The target is the chemotaxis protein CheV from Pseudomonas.

Target sequence: MKQNLLIFSLGAHERFAVDVSNTKEIVPLGDLNQIPGSSALVLGVARVRDAVIPVVDTQGILFNKPSIQKPLMAIVLDLEEPIALAVSAVSHVHKFDHELHAHDVGKGAYVELVIQDDQGLIQKLRAKNLFSRITQARTPLQEHAA

Starting binder sequence: SEEEVVEELKKVYEFLKRGEEEEAVKKLREILEKLSDRELNLLRVISKILGANEKWKKVLDRLPIQ

The predicted pose of the binder on its target:
């Protein structure tokens, strides 16, 4: 199956992806009001046009540790439960046939596939599991090291 | 304004941190009665996020936010 993937980074050399079909827009990340008593993995909420959207610490969720670096961009996803991914940089759109280059996924609940190209690895994210991380308690074993 | 809603929620959370659940409910009810439709929409999204916090959940479940 061929997919158009939006490639982005979180402040280091690792590359990540989401489906372009789920991407509504990409905006610079402005200052956000922190929501009192929310997880440190939630940077705040933003109103994008008429929708109120949670902005999440994508790196913090993936590494189970709030990020130290300030993200610069937000990828607004057009999911049933809208979410914006705070990221360091958005690179490009890449058409990918993941059946030919995909590797077994053993990286926990947030990575759907690991894809190899001639530049190295790309981690395709399960975007709606990022939303679940900030709104619902899951099994305790989904934390740290999972 | 939506910024004002977040500021008022800080006051509610101060009650929750002190274990003053009844005061938190009273304050949140007062906030709800004054919200515009846009502000209520904001609070509904915020409530989904705050529902992961046990202290907030106890208060939010007692009010008609949905």
């Amino acid at each position: 199956m061929k997919q158009n993937l939006l490639i982005f980074s979180l402040g280091a050399h690792e590359r990540f992806a989401v489906d372009v079909s789920n991407t509504k827009e990409i905006v610079p990340l402005g200052d956000l009001n922190q929501i009192p008593g929310s997880s440190a993995l939630v940077l705040g909420v933003a109103r994008v046009r008429d929708a109120v959207i949670p902005v999440v610490d994508t790196q913090g969720i993936l590494f189970n540790k709030p990020s130290i670096q300030k993200p610069l961009m937000a990828i607004v996803l057009d999911l049933e439960e809208p979410i914006a991914l705070a990221v360091s940089a958005v690179s490009h759109v890449h058409k990918f046939d993941h059946e030919l280059h995909a590797h077994d996924v053993g990286k926990g609940a947030y990575v759907e596939l690991v894809i190899q190209d001639d530049q190295g690895l790309i981690q395709k994210l399960r975007a709606k599991n990022l939303f679940s991380r900030i709104t619902q308690a899951r099994t305790p074993l989904q934390e740290h090291a999972a | 304004s939506e910024e004002e809603v977040v500021e008022e929620l800080k006051k509610v959370y101060e009650f929750l941190k002190r274990g003053e659940e009844e005061e938190a409910v009273k304050k949140l009810r007062e906030i709800l009665e004054k919200l515009s439709d846009r502000e209520l929409n904001l609070l509904r999204v915020i409530s989904k996020i705050l529902g992961a916090n046990e202290k907030w959940k106890k208060v939010l479940d007692r009010l008609p936010i949905q």

Nothing here has been measured in a lab: every structure and every outcome is a computed prediction.

## Variant 1: position 49

Q: What happens when the starting binder takes the swap I49V in its third helix?

A: Predicted affinity is about the same, so the starting design stays. Both I49 and V49 rest against target V42 and P54. Valine is one carbon smaller but still branched and nonpolar, which appears to be enough for this hydrophobic patch.

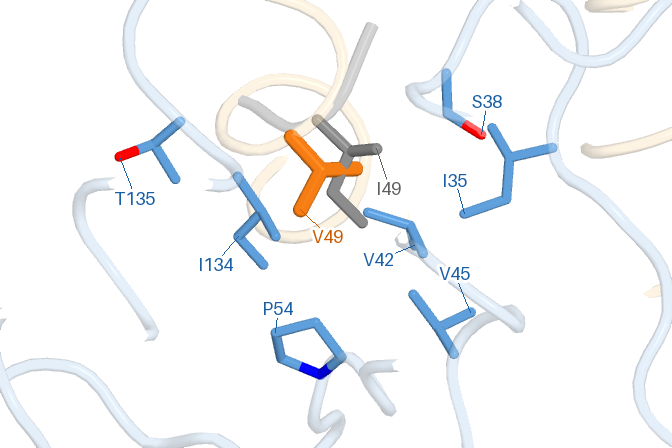
The binder swap I49V near target V42 and P54, with the old side chain in gray, the new one in orange and target residues in blue. Only one of the repeated predictions is pictured each time, with dashes for its possible hydrogen bonds; a bond that most other predictions lack is treated as absent in the text.

## Variant 2: position 50

Q: How does L50K, also in the binder's third helix, compare with the starting design?

A: It is a far poorer predicted binder and is dropped. L50 lies against target I35 and S38, while the lysine variant cannot be placed reliably on the target. A likely reason is the cost of pushing a charge against the nonpolar I35.

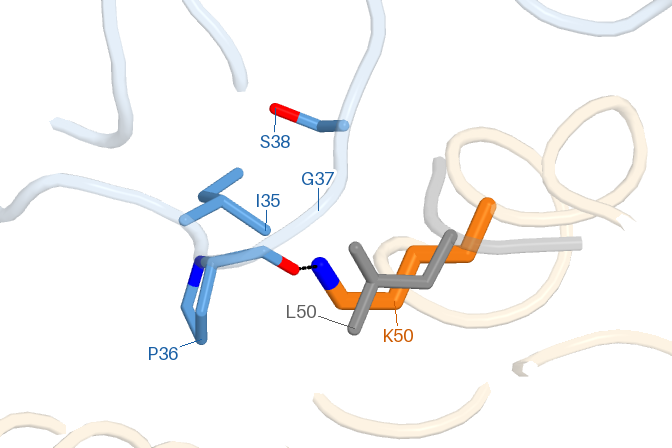
The binder swap L50K beside target I35, P36, G37 and S38.

## Variant 3: position 45

Q: What does V45W in the binder's third helix do?

A: The swap is predicted to stabilize the complex, and this variant becomes the best design so far. Binder V45 touches target V52 and P54. Tryptophan gives up V52, keeps P54 and extends to E81, P82, I83 and F131, donating a hydrogen bond to the P82 backbone. The longer reach onto this largely nonpolar surface probably helps.

The binder's first helix also gains contacts: E2 with target V52, a salt bridge from E3 to target R47, and a hydrogen bond from E7 to target N33. Binder R38 stops packing against R47.

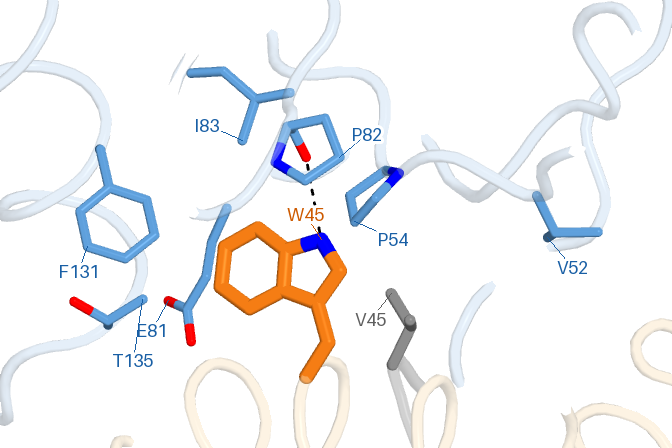
The binder swap V45W with target V52, P54, E81, P82, I83 and F131.

## Variant 4: positions 45, 50 and 53

Q: What follows from combining W45Y and L50H in the binder's third helix with N53H in the next loop?

A: Predicted affinity decreases sharply, and the variant is set aside. Beforehand, binder W45 covers the patch around target P82, L50 meets target I35 and S38, and N53 hydrogen-bonds to the backbone of target G37. Afterward, there is no trustworthy bound arrangement. A polar histidine may suit I35 poorly, but with three contact points altered, no single swap can be blamed.

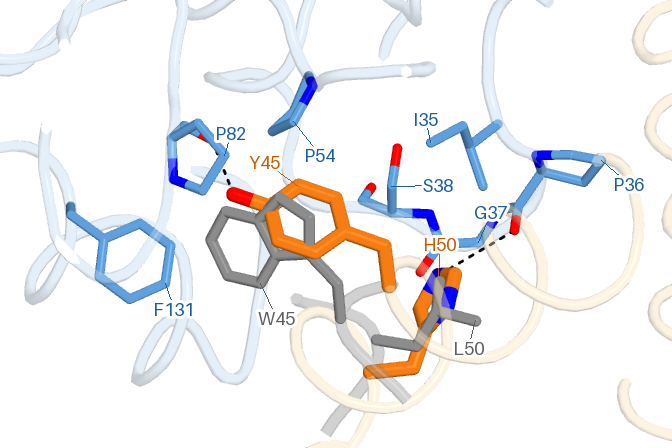
The binder swaps W45Y and L50H with target I35, S38, P54, P82 and F131.

## Variant 5: positions 13, 38 and 52

Q: How does the binder fare with Y13L in its first helix, R38Y in its third and A52G in the following loop?

A: The combination is predicted to destabilize the complex greatly and is not kept. In the best design so far, binder Y13 lies on target P36 and G37, R38 hydrogen-bonds to the backbone of target D50, and A52 only grazes target I134, Q136 and A137. The variant's position on the target is too uncertain to show which swap matters.

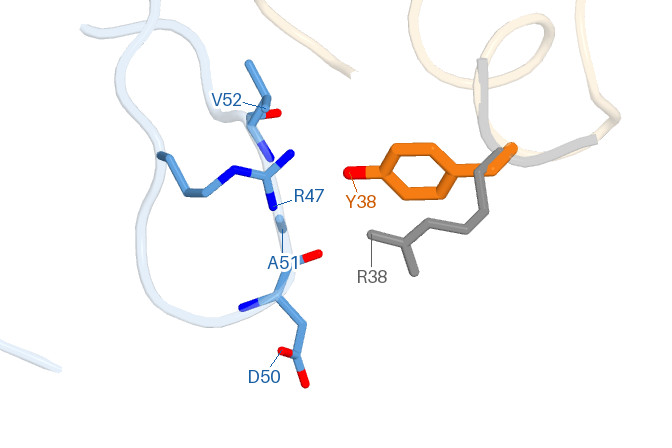
The binder swap R38Y near target R47 and D50, with the variant laid onto the earlier design's pose.

## Variant 6: position 13

Q: What does Y13Q do on its own in the binder's first helix?

A: Predicted affinity is lower, so Y13 stays. Glutamine keeps target P36 but loses G37. Binder W56 also leaves G37 and binder K10 loses its hydrogen bond to target N33, although binder L50 picks up G37. A flat aromatic ring probably covers the proline and exposed glycine backbone better than a flexible amide can.

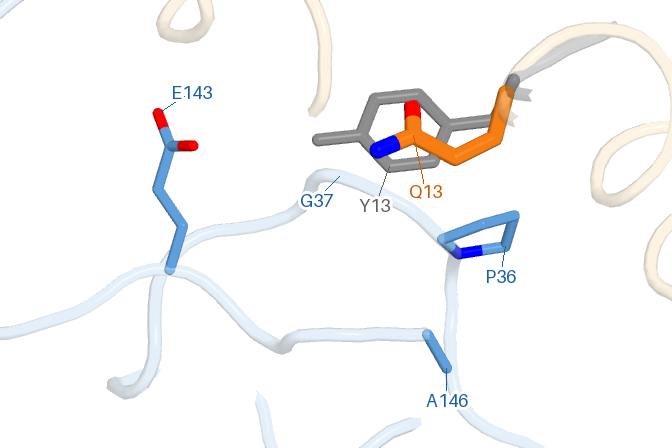
The binder swap Y13Q beside target P36 and G37.

## Variant 7: position 49

Q: What is the effect of I49T in the binder's third helix?

A: This variant is a much poorer predicted binder, and isoleucine remains. I49 now touches target P54 and I134, whereas threonine retains only I134. Other packing goes too: binder L9 on target P36, W45 on target P82 and L50 on target I35. Threonine is shaped like the valine tolerated in the starting design, so the likely problem is its hydroxyl in a nonpolar site.

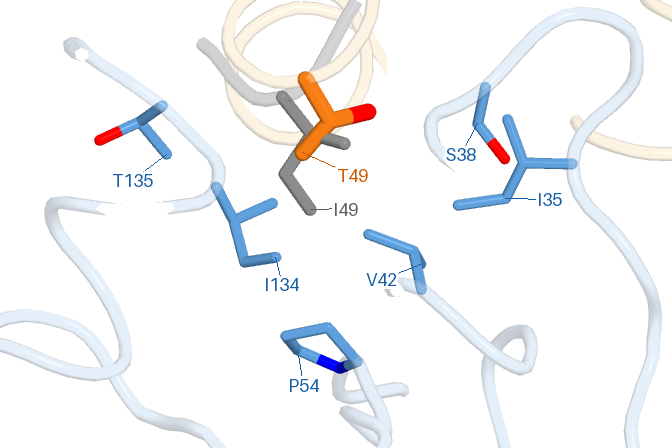
The binder swap I49T with target V42, P54 and I134.

## Variant 8: positions 3, 17 and 38

Q: What comes of E3G and K17E in the binder's first helix, together with R38H in its third?

A: Predicted affinity falls steeply, and none of the swaps is carried forward. Binder G3 cannot make E3's salt bridge to target R47 and only brushes target N33. H38 loses R38's hydrogen bond to the target D50 backbone. Binder K17 has no lasting contact, and E17 just grazes target A146.

Binder E7 and K10 both lose their hydrogen bonds to N33, while K10 reaches A146 and Y13 bonds to target E143. The lost polar links may explain the drop, but the swaps' effects cannot be separated.

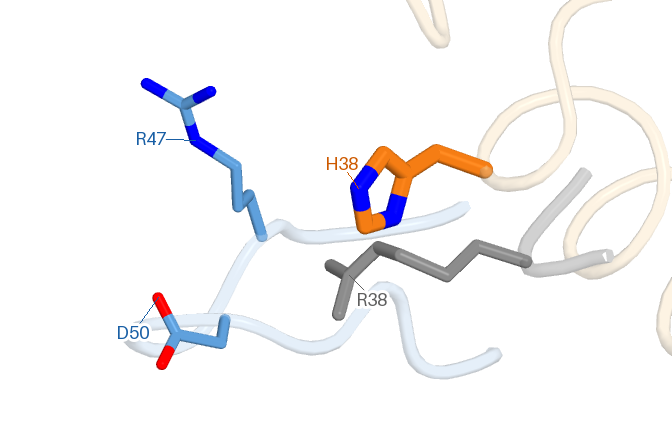
The binder swap R38H near target R47 and D50.

## Variant 9: position 48

Q: How does the binder respond to K48I in its third helix?

A: The swap is predicted to destabilize the complex substantially, so lysine stays. K48 lies against target E81 and T135 and forms a salt bridge with E81. Isoleucine keeps only T135. The target's acidic side chain seems to need a long, positively charged partner here.

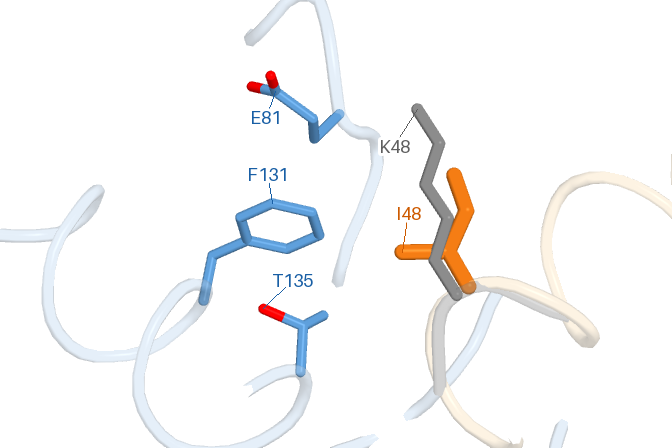
The binder swap K48I with target E81, F131 and T135.

## Variant 10: position 38

Q: What does R38I alone do in the binder's third helix?

A: Predicted affinity decreases, and arginine is retained. R38 sits near the like charge of target R47 but hydrogen-bonds to the backbone of target D50. Isoleucine makes no consistent contact, though binder A52 gains target T135 and Q136. The hydrogen bond appears to be worth more than relief from the repulsion.

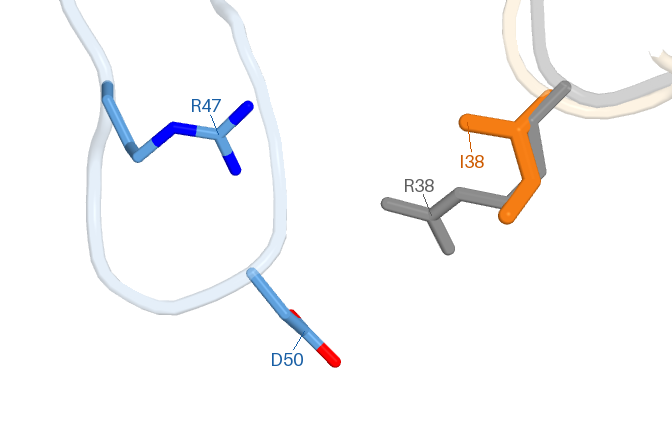
The binder swap R38I beside target R47 and D50.

## Variant 11: position 3

Q: What happens with E3Q in the binder's first helix?

A: The variant is a poorer predicted binder, so E3 stays. Glutamate forms a salt bridge with target R47, while glutamine only skims R47 and target N33. The two side chains are nearly the same size, which points to the negative charge as the useful feature.

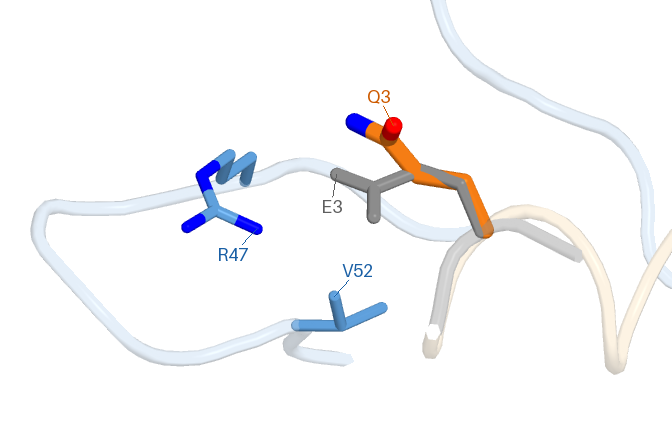
The binder swap E3Q near target R47 and V52.

## Variant 12: position 13

Q: How does Y13N in the binder's first helix compare with the best design so far?

A: Predicted affinity is lower, and tyrosine remains. Like glutamine, asparagine holds target P36 but not G37. Again binder W56 loses G37, L50 gains it, and K10 loses its bond to target N33. Two amides giving the same pattern strengthens the inference that this site prefers a broad ring.

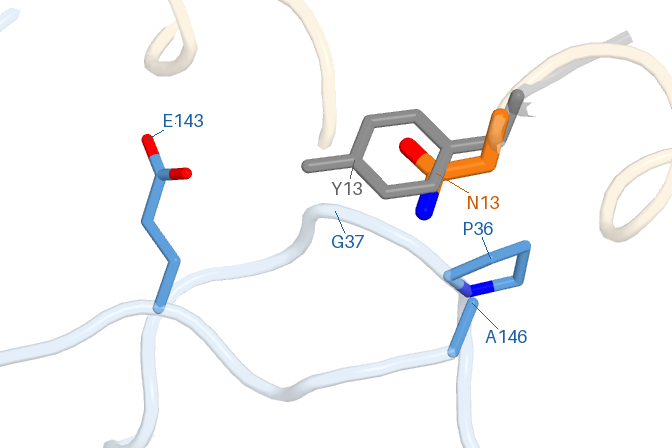
The binder swap Y13N beside target P36 and G37.

## Variant 13: positions 2, 10 and 53

Q: What results from E2M and K10Y in the binder's first helix, plus N53D in the loop after its third?

A: Predicted affinity decreases greatly, and the variant is discarded. Binder M2 touches target N33, V45 and V52, but lacks E2's salt bridge to target R47. Y10 keeps target P36 without K10's hydrogen bond to N33. D53 hardly meets target G37, whose backbone N53 hydrogen-bonds to.

Binder E3 also loses R47, E7 loses N33 and W45 loses target I83, while A52 gains target T135. The added packing apparently cannot replace so many polar links, though each swap's share is unknown.

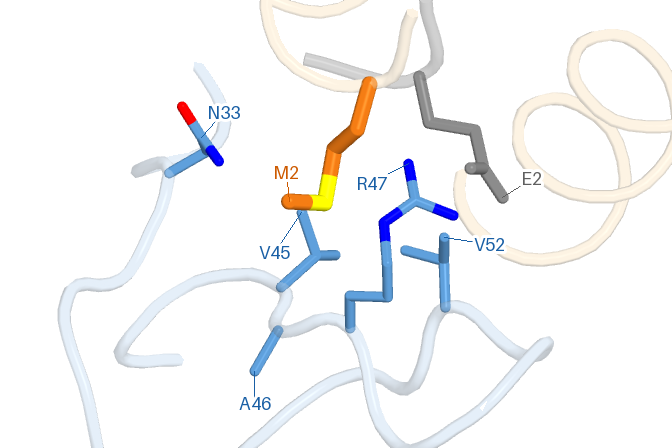
The binder swap E2M with target N33, V45, R47 and V52, with the old binder laid onto the new pose.

## Variant 14: position 45

Q: What does W45I do in the binder's third helix?

A: Predicted affinity is essentially unchanged, so the best design so far keeps W45. Isoleucine holds target P54 and P82 but gives up E81, I83, F131 and the backbone hydrogen bond. Binder K48 picks up F131, and Y13 bonds to target E143. These gains may compensate, and the result suggests that nonpolar reach to P82 matters more than the ring itself.

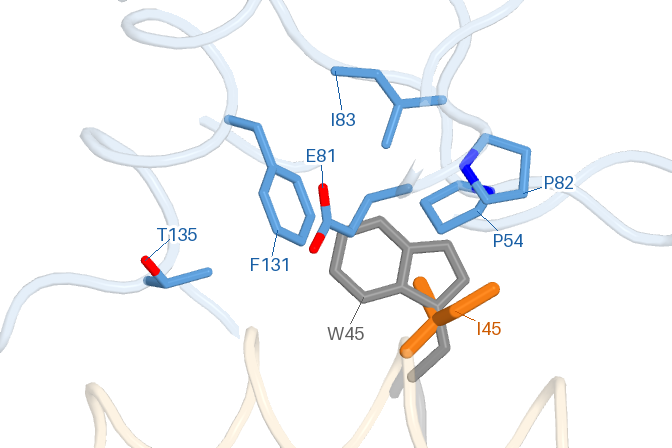
The binder swap W45I with target P54, E81, P82, I83 and F131.

## Variant 15: positions 9, 17 and 56

Q: What is the effect of L9D and K17W in the binder's first helix, with W56M in its fourth?

A: The set is predicted to destabilize the complex severely and is left behind. Originally, binder L9 rests on target P36, W56 hydrogen-bonds to the P36 backbone and covers G37, and K17 has no regular partner. The variant gives no dependable bound structure. A charge against proline and the loss of tryptophan's hydrogen-bond donor are both plausible causes, but neither is isolated.

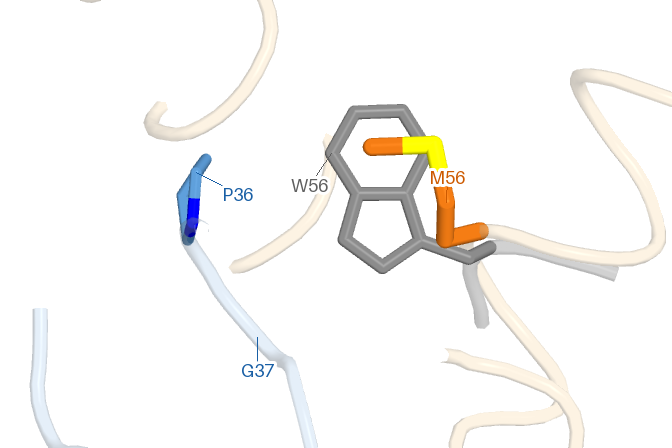
The binder swap W56M beside target P36 and G37, with the variant laid onto the earlier design's pose.

## Variant 16: position 52

Q: What does A52G do by itself in the loop after the binder's third helix?

A: Predicted affinity increases, making this the best design so far. Binder A52 lightly touches target I134, Q136 and A137, G52 only grazes target R138, and binder I49 loses I134. These contacts do not explain the gain, though glycine may let the loop turn more easily. The swap is also in variant 5, so that drop probably involves Y13L or R38Y.

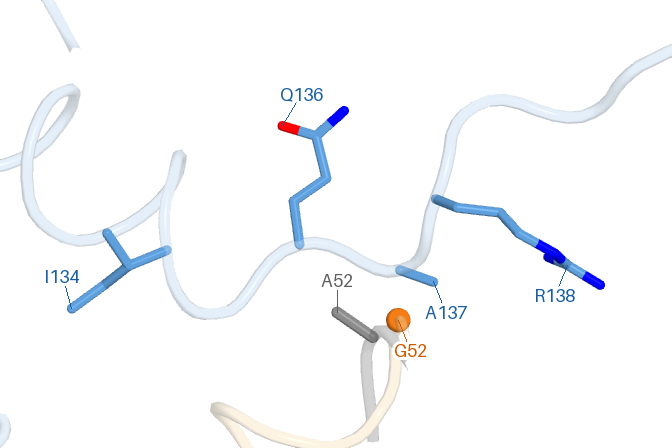
The binder swap A52G with target I134, Q136, A137 and R138.

## Variant 17: positions 32, 45 and 51

Q: How does the binder fare with L32I in its second helix and W45L and G51A in its third?

A: It is a better predicted binder, and all three swaps are kept. Binder L45 retains target P54, E81, P82 and F131, giving up W45's contact with T135 and its hydrogen bond to P82. Unlike G51, binder A51 brushes target T135. Binder position 32 has no persistent target contact either way.

Binder K48 gains F131, and I49 regains target I134. Leucine may leave its neighbors more room, and alanine may steady the helix, but the credit belongs to the three swaps together.

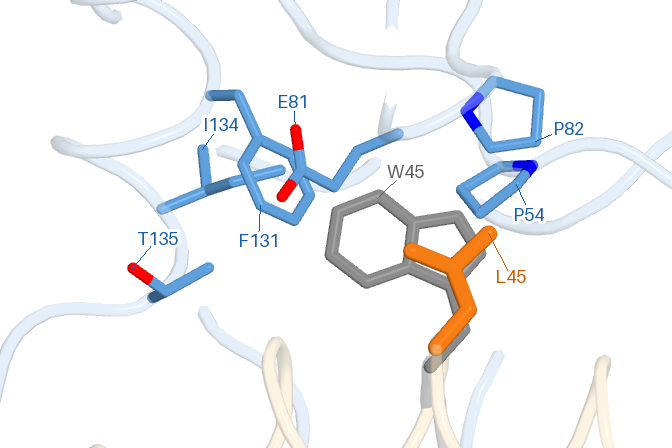
The binder swap W45L with target P54, E81, P82, F131, I134 and T135.

## What this target wants

Variant 17 is the best design overall. It differs from the start by L32I, V45L, G51A and A52G, and has much higher predicted affinity and a confidently modelled interface.

Final binder sequence: SEEEVVEELKKVYEFLKRGEEEEAVKKLREIIEKLSDRELNLLRLISKILAGNEKWKKVLDRLPIQ

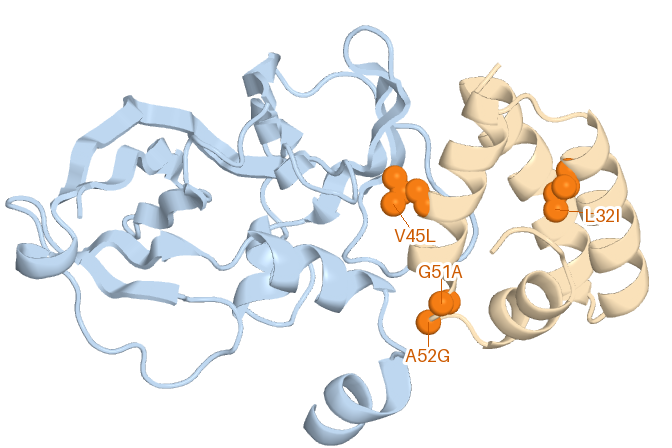
The final complex, with the target in pale blue, the binder in pale orange and side chains that differ from the start as orange spheres.

The predictions favor a nonpolar face on the binder's third helix. Position 45 does well with a hydrophobic side chain that reaches target P54 and P82, such as leucine, isoleucine or tryptophan. Position 49 suits isoleucine or valine against target V42 and P54. Binder L50 and I46 cover target I35, and L42 covers target V52.

At target P36 and G37, the predictions favor an aromatic ring at binder position 13. Binder L9, N53 and W56 also hold this loop, though none is tested alone. Glycine is preferred to alanine at binder position 52.

Around this packing, the favored design pairs binder E2 and E3 with target R47, and binder K48 with target E81. Binder R38 hydrogen-bonds to the target D50 backbone, and binder E7 and K10 to target N33. The changes to avoid, according to the predictions, are a polar side chain at binder position 49, a charge at 50, an amide in place of the ring at 13, and uncharged replacements for E3, R38 or K48.